# Exploring a nanobody interface with a helix-turn-helix regulator

The target is a helix-turn-helix transcriptional regulator from Actinomycetes, possibly a single domain of it: MTDGRQPARPEIKPFCPYYGAAMSLLSKRWAGEILRALVVGPMRFGDFAATIPGITDRVLSQRLKDLEAAELVSREVQPSTPVRIDYRLTPGGEALGAVLLHLNGWALKWITVPGDRSHDRGS

The starting nanobody, numbered sequentially rather than by an antibody scheme: QVQLQESGGGLVQAGGSLRLSCKASGILLKDHITTWYRQAPGKERELVALIFIDGNTFTVDSVKGRFTISRDNVQNTVYLEMNNLKPEDTAVYYCNAFDIARDKHYWGQGTQVTVSS

In silico complex, binder last:
């Protein structure tokens, strides 16, 4: 067997544009946390501050707008008096929420957060 | 002091048109969710249409296609354009401005719309 066979070499390709768009969206501050908070159900604007300490009204407003434009979150008008505005996951947002729950589980196992002293008992 | 003043109401024949105005002072409507409500005699006040801070709108099914809400940020005024009016549209129309971050509502005094058959 002296044939000049060469091993197959995979072609290096750029990132899929869909994966890149998803990562760009998730890299915006608080985007992942807002989506994660909505996994449990619809929320009003004021409810997010209790769930996501440190988020400001301005950033929250802009992130919700970004997520709505990406069709991951919808604004629902409850036509009561006075009106109630709920934010909820779309079907696409629910699918991404499931991915984020898996990321959360991975992070609990593999990520060390600053100030975590559960494994450091030195003194 | 915050004030909302509705105007543009009146008597109109069925099929006619009116344009309601809600002019604000003491607040900027561009920073509020602005809503038109109406209340017919003996009935509960009901939402008709709203405009979000970003300019997107919501209109209830009973008036969809006939009523349009819009905002003029220069005049600090929100409008309700009402076309193809029906006797069922007869009511006092109220403007509400909602500061969603503070959960605070401001109400106008209302303007009467009467649609005769």
């Amino acid at each position: 067997m002296t044939d000049g066979r060469q091993p197959a070499r995979p072609e290096i390709k750029p990132f899929c544009p869909y994966y890149g768009a998803a990562m760009s969206l998730l890299s915006k501050r608080w985007a992942g946390e807002i989506l994660r908070a909505l996994v449990v159900g619809p929320m009003r604007f004021g409810d997010f501050a209790a769930t996501i300490p440190g988020i400001t009204d301005r950033v929250l407003s802009q992130r919700l707008k970004d997520l709505e434009a990406a069709e991951l979150v919808s604004r629902e008008v409850q036509p009561s008096t006075p009106v109630r505005i709920d934010y909820r996951l779309t079907p696409g947002g629910e699918a991404l929420g499931a991915v984020l729950l898996h990321l959360n589980g991975w992070a609990l196992k593999w990520i060390t957060v600053p100030g975590d002293r559960s494994h450091d008992r030195g003194s | 002091q915050v004030q909302l003043q509705e105007s543009g109401g009146g008597l109109v024949q069925a099929g006619g048109s009116l344009r309601l105005s809600c002019k604000a002072s003491g607040i900027l409507l561009k920073d509020h969710i602005t809503t038109w409500y109406r209340q017919a005699p003996g009935k509960e006040r009901e939402l008709v249409a709203l405009i979000f801070i970003d300019g997107n709108t919501f209109t209830v099914d009973s008036v969809k296609g006939r009523f349009t809400i819009s905002r003029d940020n220069v005049q600090n005024t929100v409008y309700l354009e009402m076309n193809n009016l029906k006797p069922e549209d007869t009511a006092v129309y109220y403007c509400n401005a909602f500061d969603i971050a503070r959960d605070k509502h401001y109400w106008g005094q209302g303007t009467q719309v009467t649609v005769s058959s």

All structures and outcomes here are computed predictions, untested by experiment.

## Step 1: F52Q

The binder's Phe52, in CDR2, rests against Arg75, Val77 and Ile85 on the target's strands. What happens with glutamine there?

Result: A large predicted loss, so the starting design remains the incumbent, the best so far. No reliable binding pose emerges. A flexible polar amide probably cannot cover this largely hydrophobic patch as the ring does.

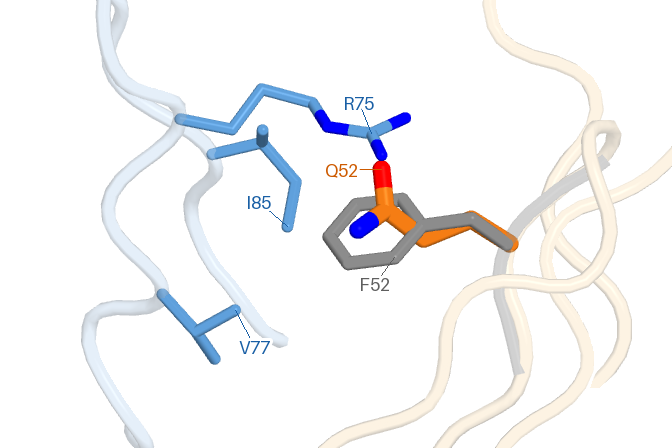
F52Q overlaid on the starting pose near Arg75, Val77 and Ile85, with the old side chain gray, the new one orange and target residues blue. Throughout, dashed lines are the polar contacts of just the one model drawn; a bond that most other predictions lack is treated as absent in the text.

## Step 2: D31N+T34A

Neither Asp31 nor Thr34, in the binder's CDR1, makes lasting contact with the target. What does replacing them do?

Result: The pair is favored by the calculation and carried forward. Both positions stay out of contact, but Tyr37 now meets target Pro82, Leu50 meets target Val83, and Asp103 forms a salt bridge with target Arg44. The effect appears indirect and cannot be assigned to either replacement.

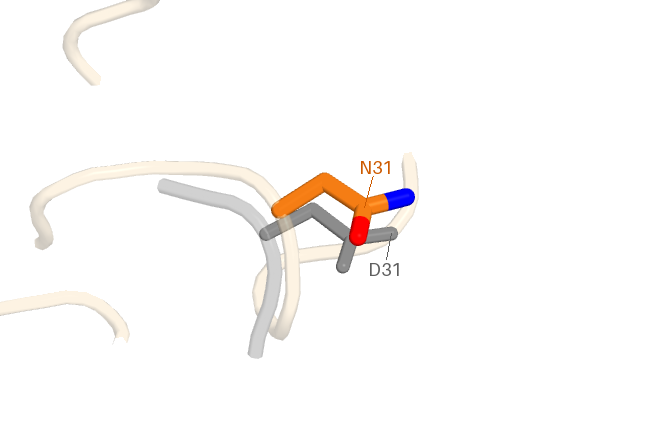
D31N, with no target residue close enough to be drawn.

## Step 3: I100D

Ile100, in the binder's CDR3, lies against the target's Phe45 and Ile85. How does an acid fare in its place?

Result: A large predicted gain makes this the incumbent. Asp100 still touches Phe45 and adds a salt bridge and a backbone hydrogen bond with target Arg44. The binder's Ile33 and Phe98 take over contact with Ile85, and Asp54 no longer crowds the like-charged target Glu68. The design probably gains charge complementarity while keeping the hydrophobic surface covered.

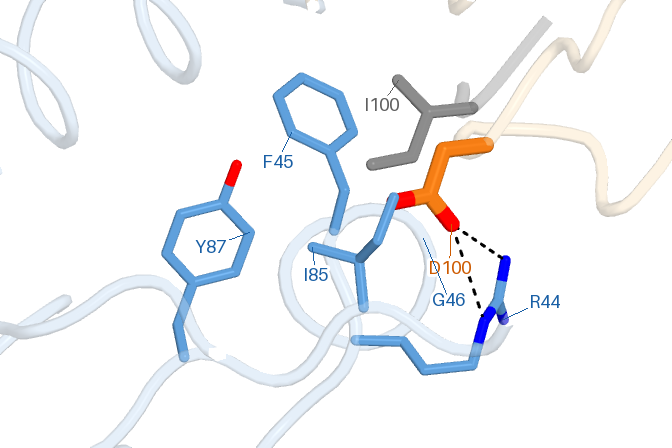
I100D with target Arg44, Phe45, Gly46, Ile85 and Tyr87.

## Step 4: F98L

The binder's Phe98, in CDR3, contacts target Val83 and Ile85. What if it becomes leucine?

Result: The replacement is predicted to be tolerated, with no real change, and is not kept. Leu98 only grazes those residues, and Asp100 loses its backbone hydrogen bond to target Arg44. Neither the ring nor that bond seems essential.

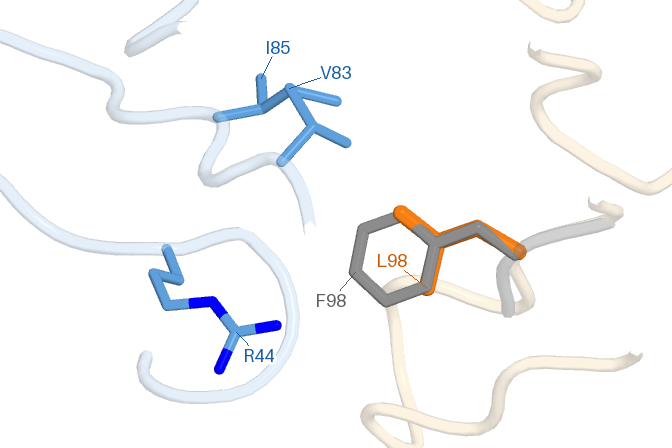
F98L with target Arg44, Val83 and Ile85.

## Step 5: N56Y

Asn56, in the binder's CDR2, just brushes target Arg75. What does tyrosine do here?

Result: Predicted affinity is lower, and the incumbent stays. Tyr56 leans on Arg75, but Ile33 loses target Ile85 and Leu50 loses target Val77. Asp54 now touches target Lys65 and again nears Glu68. The bulky ring may buy its contact at the expense of the surrounding fit.

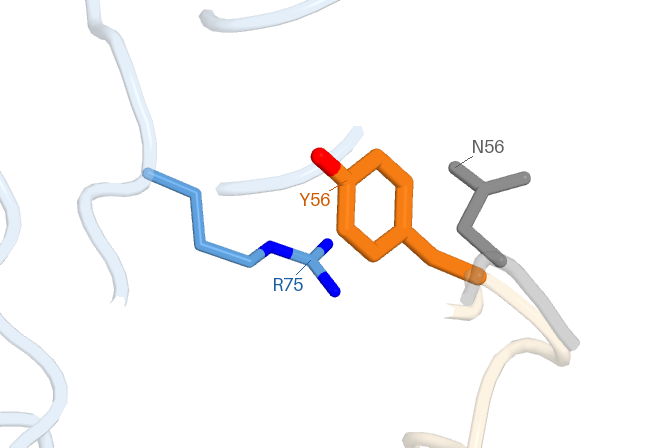
N56Y with target Arg75.

## Step 6: F98Y+D103E

In the binder's CDR3, Phe98 touches target Val83 and Ile85, and Asp103 lies against target Arg44. How do two conservative replacements fare together?

Result: The calculation strongly disfavors them, and neither is kept. Tyr98 retains only Ile85. Glu103 pairs with Arg44 but approaches the target's negative Asp47, while Asp100 loses its bonds to Arg44. The longer acid may unsettle this charged cluster, though the added hydroxyl could also be responsible.

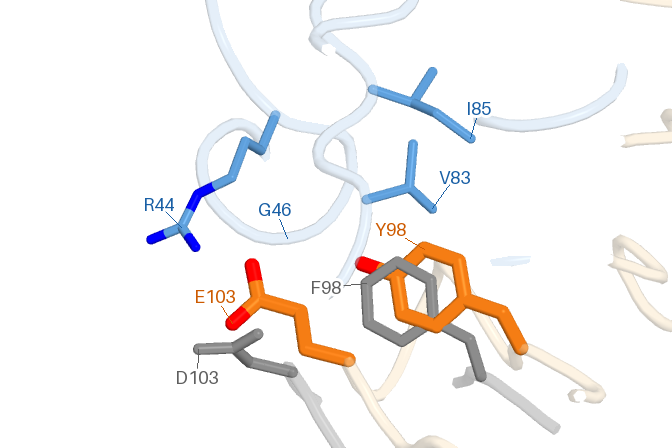
F98Y+D103E with target Arg44, Gly46, Val83 and Ile85.

## Step 7: A101S+D103Q

The binder's Ala101 sits against target Phe45, and Asp103 against target Arg44. What follows when both become neutral polar residues?

Result: The pair is predicted to be very damaging and is dropped. Ser101 keeps Phe45 and hydrogen-bonds to target Asp57, but Gln103 hardly reaches Arg44, and Asp100 loses its bonds to that arginine. Removing negative charge near Arg44 is a plausible cause, though it is not isolated.

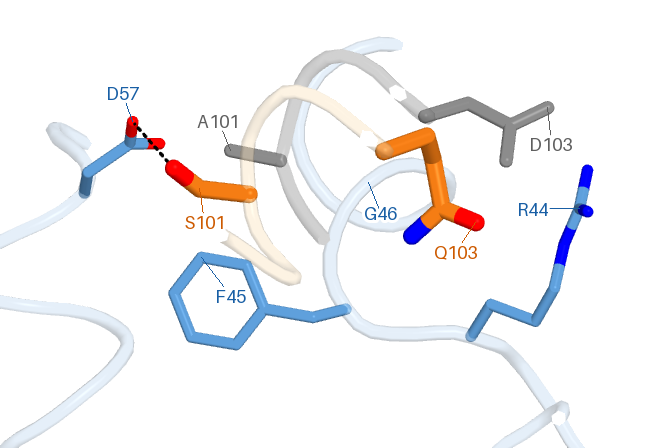
A101S+D103Q with target Arg44, Phe45, Gly46 and Asp57.

## Step 8: F52Y+F58L

The binder's Phe52 covers target Arg75, Val77 and Ile85, and its CDR2 neighbor Phe58 also touches Val77. What if one gains a hydroxyl and the other becomes leucine?

Result: The predicted loss is large, and the incumbent stands. The model finds no dependable pose. A hydroxyl may be hard to bury here, or leucine may cover Val77 poorly.

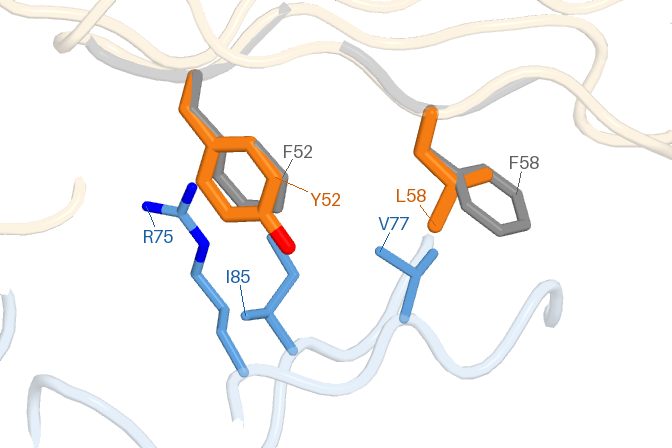
F52Y+F58L overlaid on the incumbent's pose near target Arg75, Val77 and Ile85.

## Step 9: D54E

Asp54, in the binder's CDR2, forms a salt bridge with target Arg75. Does the acid's length matter?

Result: Predicted affinity is essentially unchanged, so Asp54 stays. Glu54 makes the same salt bridge, which suggests that the flexible arginine accommodates either length.

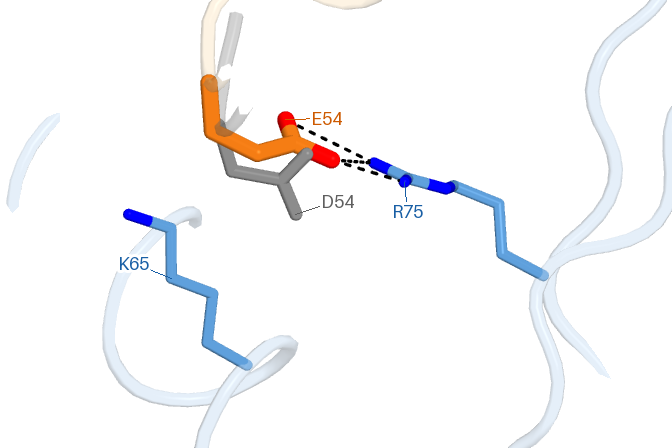
D54E with target Lys65 and Arg75.

## Step 10: H32Y+I53Q+N56E

The binder's His32 (CDR1) and Ile53 (CDR2) have no persistent target contact, and Asn56 grazes target Arg75. What comes of replacing all three?

Result: The combination is predicted to be advantageous and becomes the incumbent. Tyr32 and Gln53 remain out of contact. Glu56 forms a salt bridge with Arg75 despite lying near target Glu68, and Asp54 touches target Lys65. Asp100 trades its bonds to target Arg44 for a backbone-to-backbone hydrogen bond with target Gly46. The extra acid beside Arg75 is a likely contributor, but it is not tested alone.

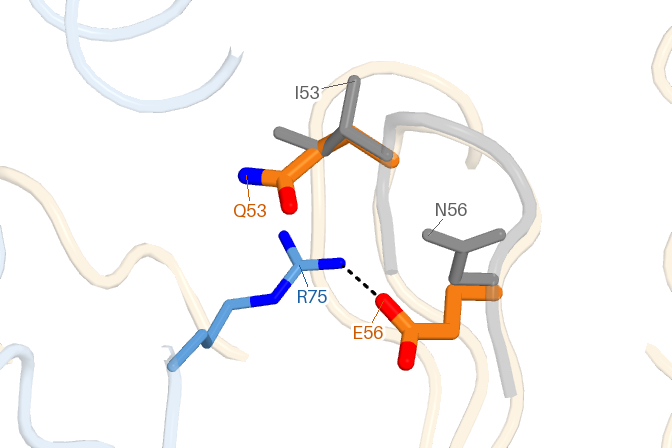
N56E and I53Q with target Arg75.

## Step 11: D54F+E56L

The binder's Asp54 and Glu56 both pair with target Arg75, and Asp54 also touches Lys65. How do hydrophobic residues compare?

Result: Predicted affinity is much lower, and both acids stay. Phe54 lies against Lys65 and Arg75, Leu56 makes no lasting contact, and Asp100 loses its bond to target Gly46. Nonpolar contact apparently cannot make up for the lost salt bridges.

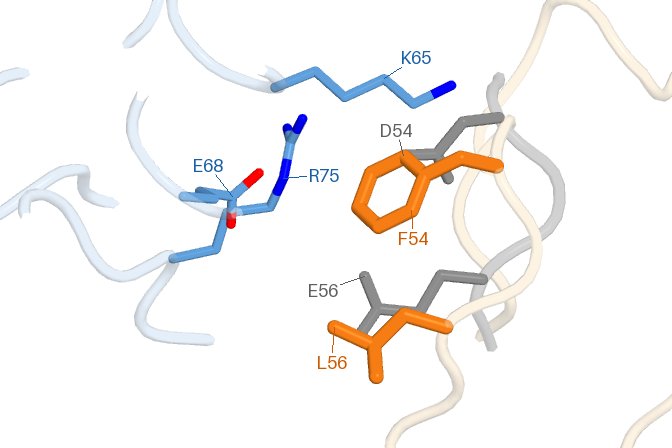
D54F+E56L with target Lys65, Glu68 and Arg75.

## Step 12: F52Y+F98E+R102N

The binder's Phe52 covers target Arg75, Val77 and Ile85. In CDR3, Phe98 now touches target Val83, and Arg102 pairs with target Asp57. What is the effect of replacing these three?

Result: They bring a large predicted loss and are discarded. No credible pose forms. The hydroxyl, an acid facing Val83 and the removal of a salt bridge could each contribute.

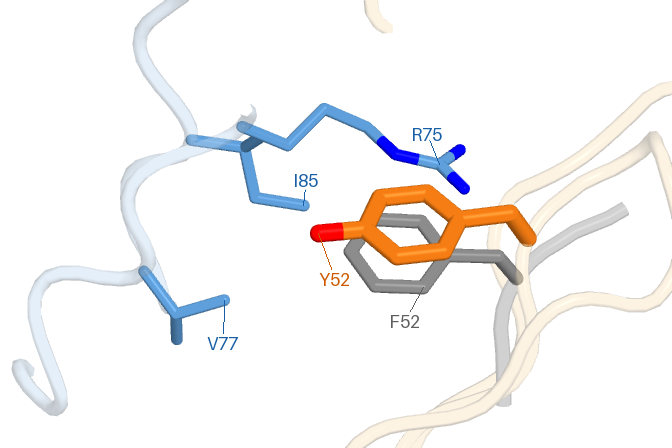
F52Y with target Arg75, Val77 and Ile85.

## Step 13: D54H+F58Y+D103R

The binder's Asp54 and Asp103 form salt bridges with target Arg75 and Arg44 respectively, while Phe58 touches target Val77. How does this trio of replacements fare?

Result: It is heavily disfavored by the calculation and not adopted. His54 touches target Lys65 and hydrogen-bonds to Ser61 but gives up the Arg75 bridge. Tyr58 keeps Val77. Arg103 pairs with target Asp47 yet presses against the like-charged Arg44. The new polar contacts probably fail to repay the loss of both acids.

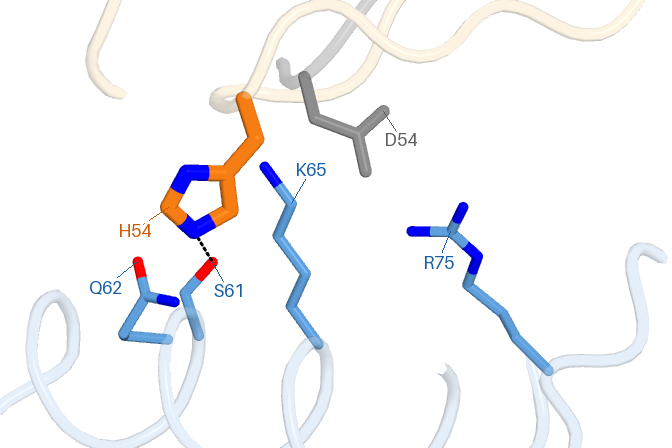
D54H with target Ser61, Gln62, Lys65 and Arg75.

## Step 14: L50V+F52Y+D100S

In the binder's CDR2, Leu50 touches target Val77 and Val83, beside Phe52 on Arg75, Val77 and Ile85. Asp100 contacts target Phe45 and Gly46. What happens when all three change?

Result: The set is predicted to be highly damaging, leaving the incumbent in place. The pose is too uncertain to read. Tyr52 is again a suspect, although the shorter valine or the loss of charge could also matter.

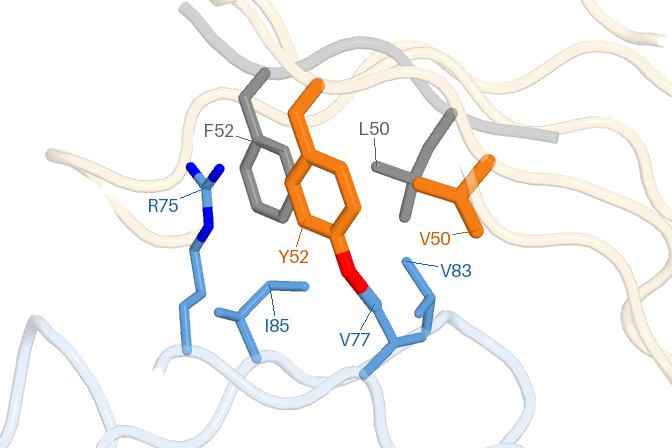
F52Y and L50V with target Arg75, Val77, Val83 and Ile85.

## Step 15: D54E

The binder's Asp54 now shares target Arg75 with Glu56 and touches Lys65. How does glutamate fare in this setting?

Result: It is again predicted to be tolerated, without a gain, and Asp54 is retained. Glu54 preserves both contacts, so charge seems to matter more than length.

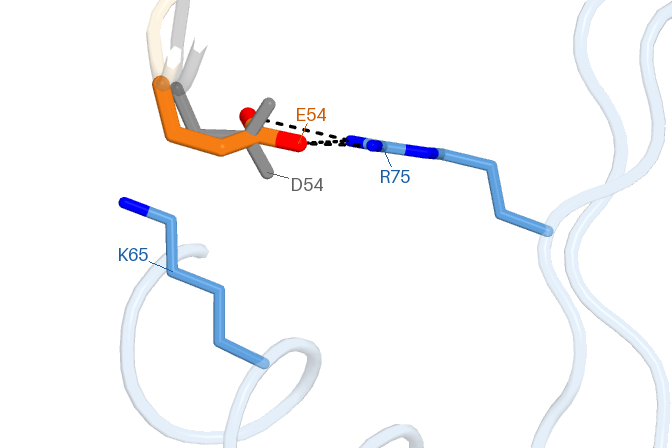
D54E in the updated incumbent, with target Lys65 and Arg75.

## Step 16: F52Y+D100W+H105Y

The binder's Phe52 lies on target Arg75, Val77 and Ile85, Asp100 on Phe45 and Gly46, and CDR3's His105 on Pro82. What do larger aromatic residues do?

Result: Predicted affinity falls far below that of the incumbent, which stays. No trustworthy pose is found. Every variant with Tyr52 shares this fate, suggesting a poor fit for its hydroxyl, though other replacements always accompany it.

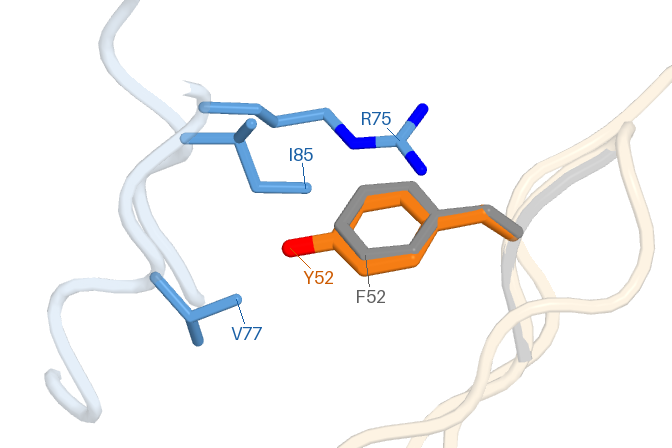
F52Y overlaid on the incumbent's pose near target Arg75, Val77 and Ile85.

## Step 17: D54N+D100S

The binder's Asp54 contacts target Lys65 and Arg75, while Asp100 touches target Phe45 and bonds to Gly46. What if both are neutralized?

Result: A large predicted loss follows, and the pair is dropped. Asn54 drifts out of steady contact, Ser100 keeps the backbone bond but loses Phe45, and Leu50 loses target Val77. Asparagine nearly matches aspartate in shape, so its lost contacts point to charge, although Ser100 may share the cost.

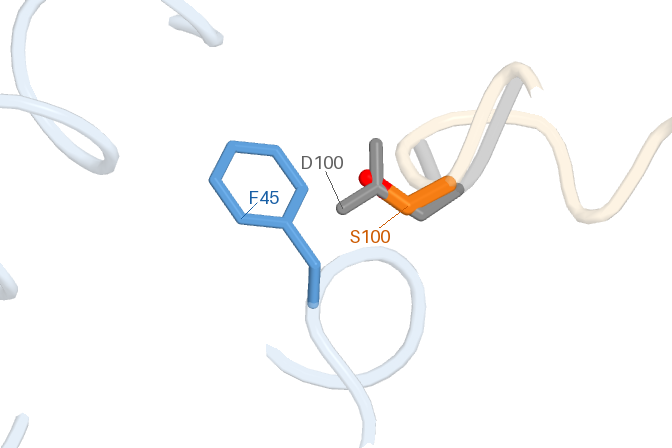
D100S with target Phe45.

## Step 18: E56Q+F58W+F98W

The binder's Glu56 pairs with target Arg75, Phe58 touches Val77, and Phe98 touches Val83. How do an amide and two tryptophans compare?

Result: The calculation disfavors them by a wide margin, and the incumbent holds. Trp58 extends to target Pro79 and Trp98 to Ile85, but Gln56 only hydrogen-bonds to Arg75. The binder's Arg45, Asp54 and Asp100 also lose contacts. The weakened charge pairing, the added bulk or both may be responsible.

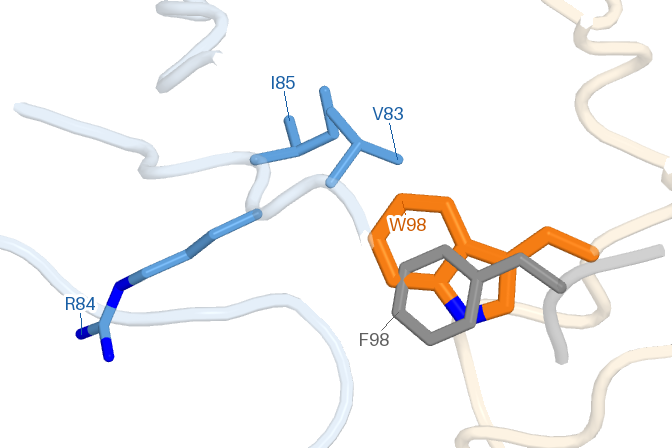
F98W with target Val83, Arg84 and Ile85.

## The best design and what the target wants

The best design comes from step 10 and carries D31N+H32Y+T34A+I53Q+N56E+I100D. It has a confidently modelled interface and a large predicted gain over the start.

Its sequence: QVQLQESGGGLVQAGGSLRLSCKASGILLKNYIATWYRQAPGKERELVALIFQDGETFTVDSVKGRFTISRDNVQNTVYLEMNNLKPEDTAVYYCNAFDDARDKHYWGQGTQVTVSS

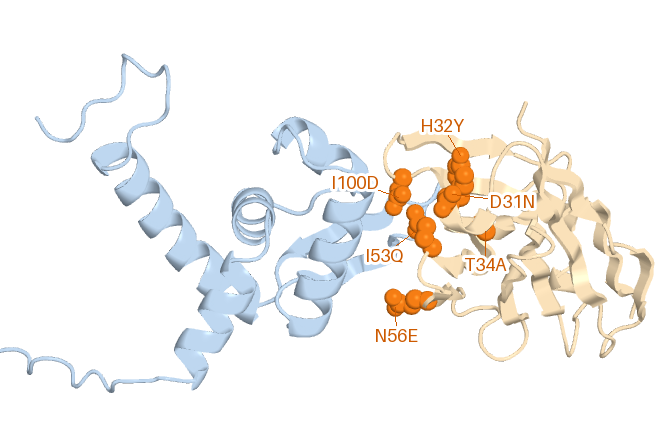
The final complex, with the target pale blue, the binder pale orange and side chains that differ from the start as orange spheres.

The predictions favor a hydrophobic center flanked by matched charges. The binder's Leu50, Phe52, Phe58 and Phe98 cover the target's strands around Val77, Val83 and Ile85. Position 52 appears to need phenylalanine, whereas 98 also accepts leucine. Framework residues Tyr37, Arg45 and Leu47, with His105, hold the target loop from Pro79 to Val83, though the framework contacts are never varied directly.

Around this center, the calculation prefers acids: aspartate or glutamate at 54 and glutamate at 56 facing target Arg75, and aspartate at 100 and 103 near target Arg44 and Phe45. The binder's Arg102 supplies the opposite charge for target Asp57. The predictions argue against neutralizing or reversing those acids, adding polarity at 52, or adding bulk merely to gain contact, though much of this evidence comes from combined replacements.